A minibinder against an archaeal Holliday junction resolvase

The starting design was a 93-residue minibinder set against an archaeal Holliday junction resolvase, or possibly one domain of that enzyme. All structures and binding effects here were computed, not measured.

Target: MSKIKGRNFENYVKKKLEREGYFVVRSAASKLPDLVALKGDEILLVECKFNNYLPESDRRALLRIKNLVPRARIILATHELGRVVFKEIE

Starting design: DEERRKIRRAIIFALSILIKLLKKRRDNGEAKKEPDKDDENAIKEKLKGIKNPAIAAVILLFLLSALKSVKSKEEADRMIAKAKRQRREAKRQ

The binder's first helix laid I7 and I11 around target D41 and I43, with salt bridges from binder D1 to target R71 and binder R4 to target D41. Helix 3 ran from A54, against target L68 and V69, to L61, F62 and S65, over the target's strands and an adjoining loop. Side chains from helices 1, 3 and 4 surrounded target F23. Each design below made substitutions in the binder and was compared with the best design so far.

1. A54K/F62Y was expected to hurt binding severely. Binder A54 had rested on target L68 and V69, and binder F62 on target F23, V25, V36 and L38. The variant could not be placed reliably, so its contacts were unknown. Both substitutions brought polar groups to hydrophobic surfaces, and either could have been responsible.

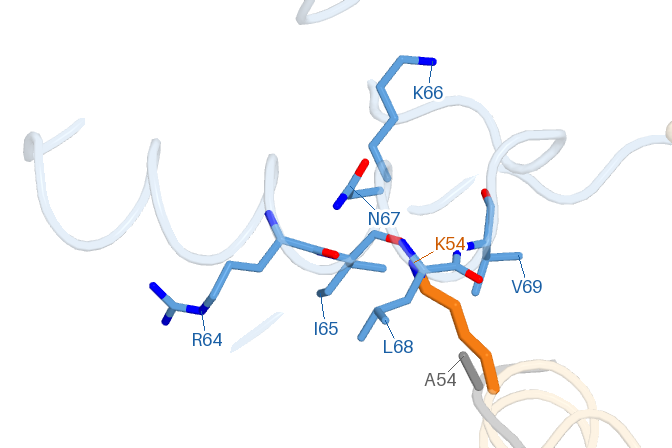
A54K, overlaid on the earlier pose near target L68 and V69, with the old side chain gray, the new one orange and target residues blue. In every panel, a dashed line is a polar contact in that particular model; the text follows the consensus of the predictions, so the two can differ.

2. D1S/D77S was predicted to hurt a great deal. Serine at the binder's tip gave up the salt bridge to target R71, while position 77 had no lasting target contact in either form. The lost charge pair may have contributed, but the substitutions were not separated.

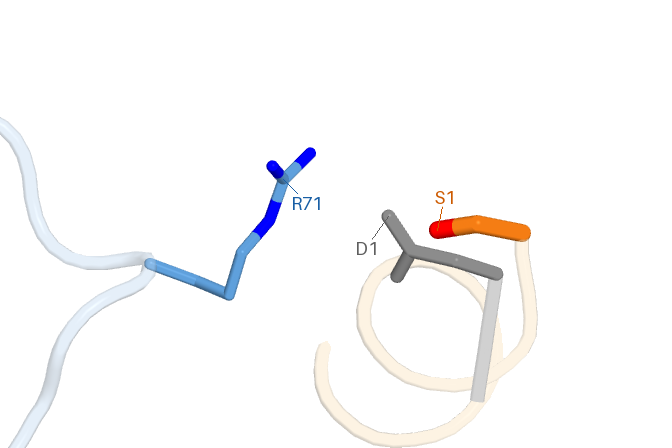
D1S beside target R71.

3. A54I brought a large expected loss. Like alanine, the isoleucine lay against target L68 and V69. Its hydrophobic character suited those neighbours, so the likelier problem was bulk where helix 3 passed close to the target.

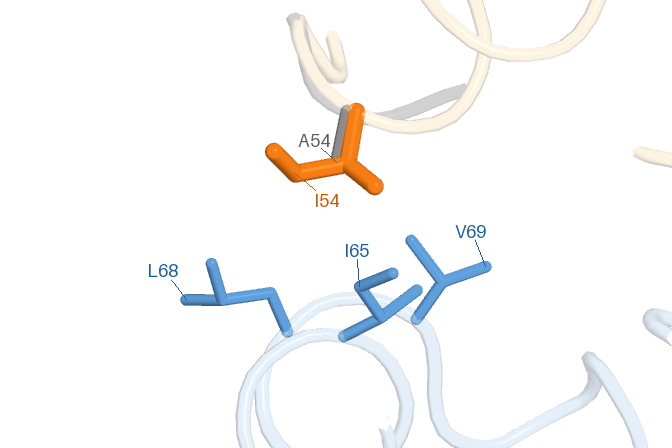
A54I with target I65, L68 and V69.

4. Q86H was expected to help. On helix 4, glutamine had touched target F23 and hydrogen-bonded to the backbone of target G21. Histidine traded that bond for packing against both Y22 and F23, plausibly a good match of rings. Binder V58 also reached target V69. Binder D1 and R4 lost hold of target R71, suggesting that the D1 salt bridge was dispensable. Q86H was carried forward.

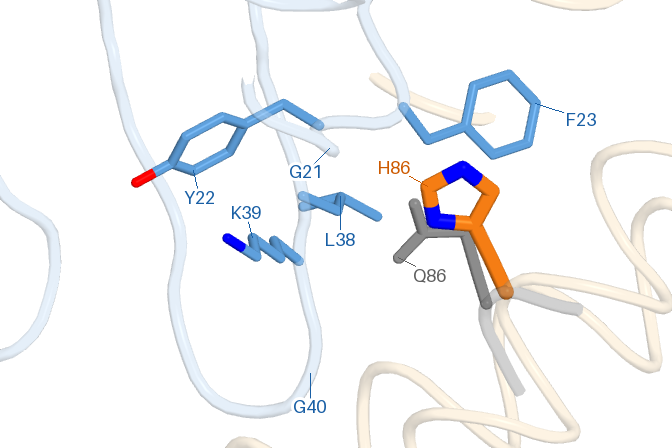
Q86H near target G21, Y22 and F23.

5. L18V hurt predicted binding. Leucine had reached from helix 1 to target F23, and the shorter valine apparently fell short. Binder A83 picked up contact with that ring, evidently without making up the loss.

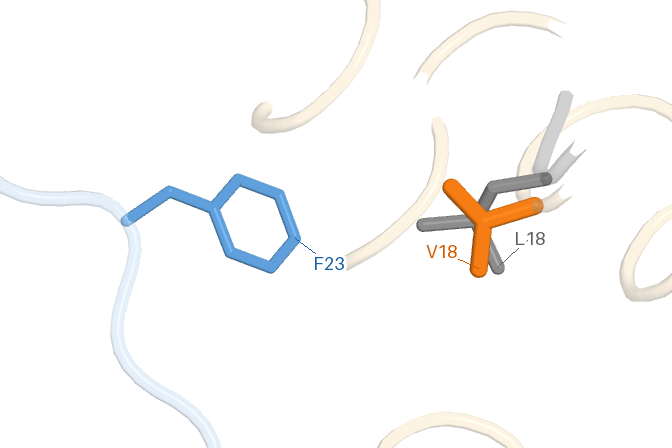
L18V and target F23.

6. A83I was also expected to hurt. Alanine on helix 4 had only grazed target F23. Isoleucine packed against it, but binder L15 lost its own contact there, suggesting that the added bulk displaced a useful neighbour.

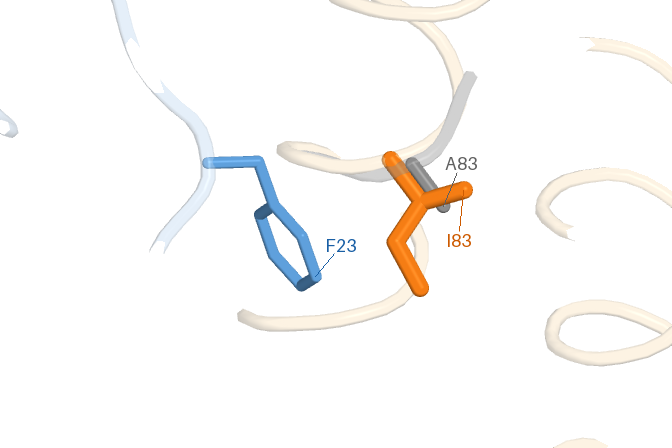
A83I and target F23.

7. For L61G, the prediction was that it would hurt. Leucine had covered target A28, A29 and V36, whereas glycine merely brushed target L32, and binder V58 came away from target V69. Removing the side chain probably uncovered a hydrophobic patch and may have loosened helix 3.

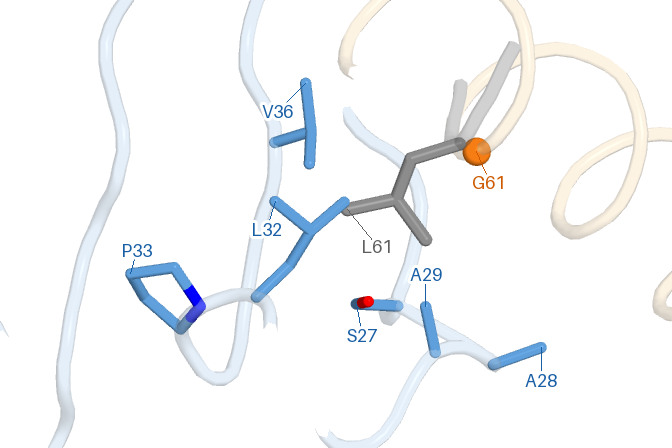
L61G among target A28, A29, L32 and V36.

8. N52D/A54G was predicted to help. Asparagine in the binder's loop had made no consistent target contact, but aspartate formed a salt bridge with target R71. Glycine only skimmed target L68 and V69, while binder V58 gained packing on target L45. The charge pair, a closer seat for helix 3, or both could explain the gain. Both substitutions joined Q86H in the best design so far.

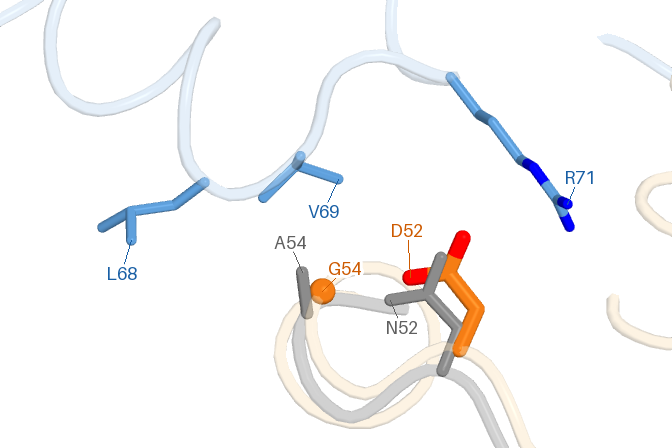
N52D/A54G with target L68, V69 and R71.

9. R4L left expected binding about the same and was not kept. Leucine still lay against target D41 but could not form arginine's salt bridge, which therefore seemed to contribute little.

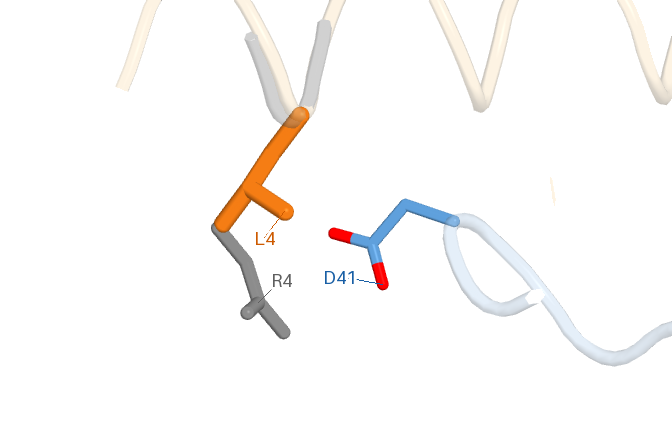
R4L next to target D41.

10. D52G/G54I was expected to hurt badly. The salt bridge to target R71 disappeared, and isoleucine pressed on target L68 and V69. Isoleucine alone had already been costly at this position, so crowding was a reasonable suspect, though the lost charge may have added to it.

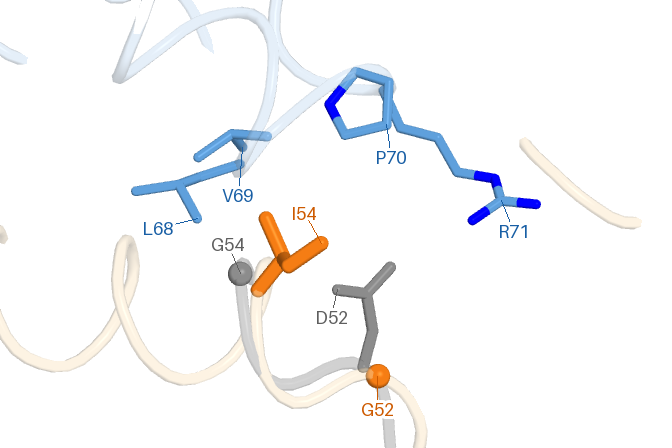
D52G/G54I with target L68, V69 and R71.

11. I55V/L61M made little predicted difference and was set aside. Valine preserved isoleucine's packing on target R71. Methionine kept target A28 and A29 but exchanged V36 for L32, and binder I11 lost contact with target I43. Together, these conservative hydrophobic substitutions appeared tolerable.

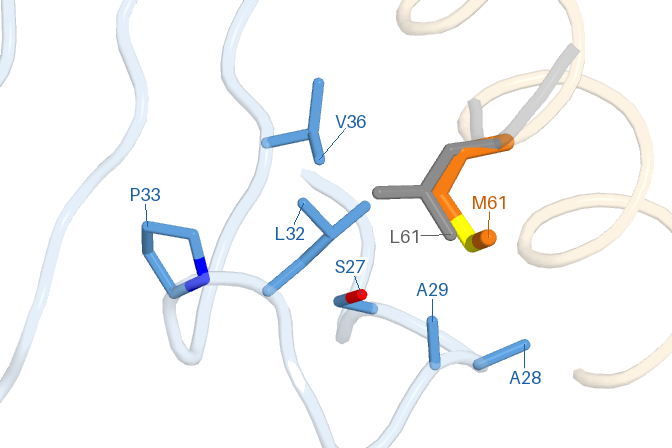
L61M among target A28, A29, L32 and V36.

12. K82D was expected neither to help nor to hurt, and was not retained. Reversing the charge removed a salt bridge to target E18, but aspartate still touched target F23, as binder A83 now did. That bridge, too, seemed optional.

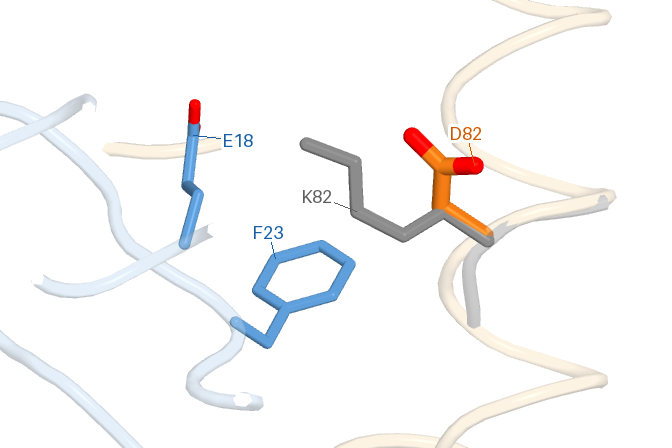
K82D with target E18 and F23.

13. With M79I, predicted binding hardly moved, and the best design so far stood. Methionine had packed on target F23, which isoleucine scarcely reached. The other binder residues around the ring perhaps covered it well enough.

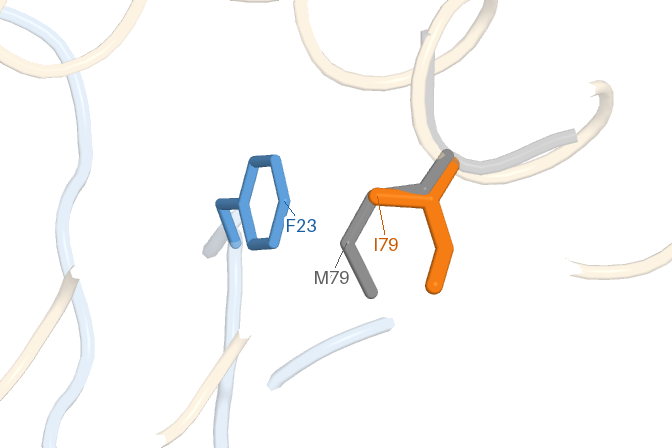
M79I beside target F23.

14. S65Y/H86N was expected to hurt. Serine had touched target V25 and S27 and hydrogen-bonded to the backbone of target A28. Tyrosine added target R26 and V36 and bonded to the P33 backbone instead, while asparagine at 86 kept target F23 but lost Y22. Neighbouring contacts shifted: binder E3 lost its salt bridge to target R71, and binder K68 approached the likewise positive target K31. Either substitution could have caused the decline.

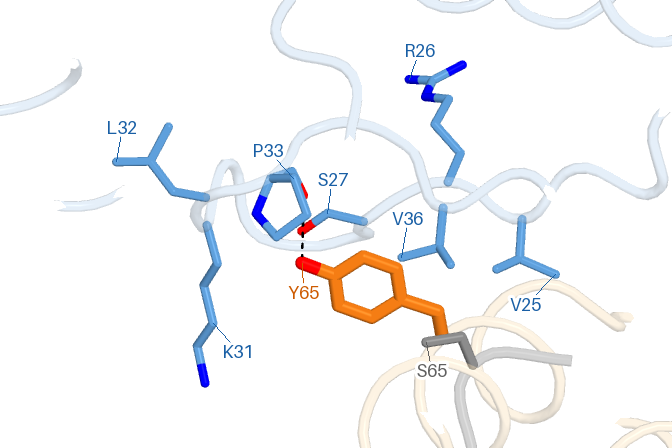
S65Y with target V25, R26, S27, P33 and V36.

15. F62W/S65I likewise hurt in the prediction. Tryptophan met the same target residues as phenylalanine, and isoleucine kept target V25 and S27 without the hydrogen bond to A28. Binder I11, V58 and L61 lost packing on target I43, L45 and A28, respectively. The larger side chains may have propped the surfaces apart, though neither was tested alone.

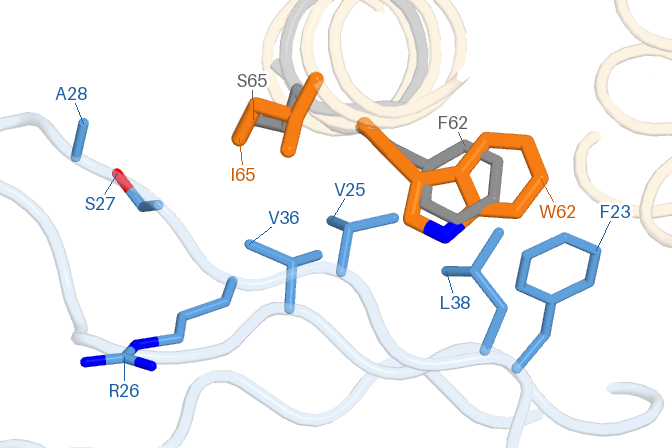
F62W/S65I over target F23, V25, S27, A28, V36 and L38.

16. I7V/I55K was expected to hurt considerably. Valine retained target D41, I43 and R71 and added E42. Lysine at 55 lost isoleucine's packing on target R71 and only grazed target L68, while binder V58 and L61 left target L45 and A28. A positive charge near the arginine was the more plausible cause, but it was not isolated.

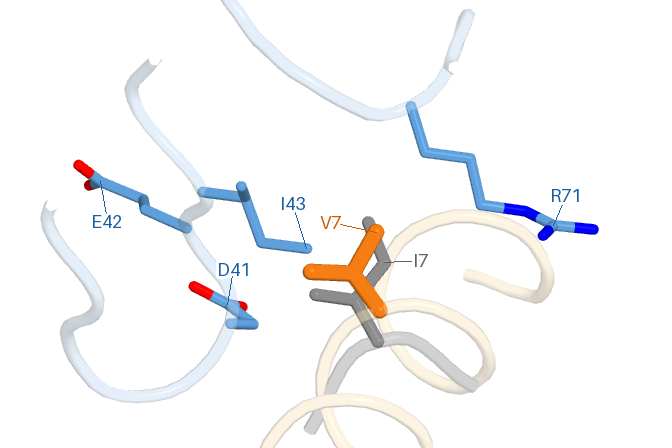
I7V with target D41, E42, I43 and R71.

17. R4H/G54V carried a heavy predicted penalty. Histidine replaced the salt bridge to target D41 with a hydrogen bond. Valine packed on target L68 and V69, and binder V58 lost target L45. Since R4L had been neutral, suspicion again fell mainly on bulk at 54.

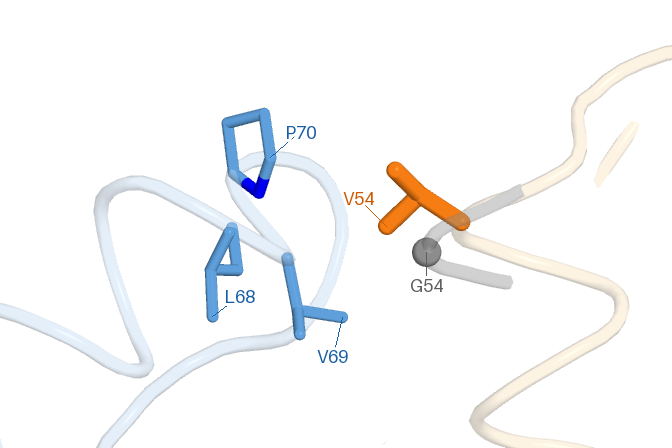
G54V with target L68, V69 and P70.

The best design overall was design 8, carrying N52D/A54G/Q86H. It was predicted to bind far better than the start, with a confidently modelled interface.

Final design: DEERRKIRRAIIFALSILIKLLKKRRDNGEAKKEPDKDDENAIKEKLKGIKDPGIAAVILLFLLSALKSVKSKEEADRMIAKAKRHRREAKRQ

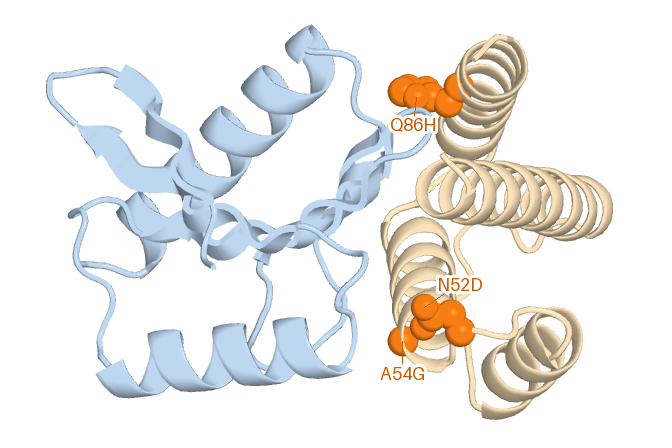
The final complex, with the target pale blue, the binder pale orange and the side chains that differ from the start as orange spheres.

The predictions favored hydrophobic cover of the target's strands and adjoining loop: binder I7 and I11 around target I43, V58 on target L45 and V69, F62 over target V25, V36 and L38, and leucine, or perhaps methionine, at 61. Around target F23, they favored the reach of binder L18, a small residue at 83, and histidine at 86, which also met target Y22. Near target R71, they favored aspartate at binder position 52, introduced together with glycine at 54, and a hydrophobic side chain at 55. The salt bridges from binder R4 and K82 appeared expendable.

The clearest thing to avoid was bulk at binder position 54, opposite target L68 and V69, where every design with more than alanine was predicted to fare far worse. Enlarging binder F62 or the hydrogen-bonding S65, or placing lysine at 55, also looked unfavorable, although those substitutions were only tried in pairs.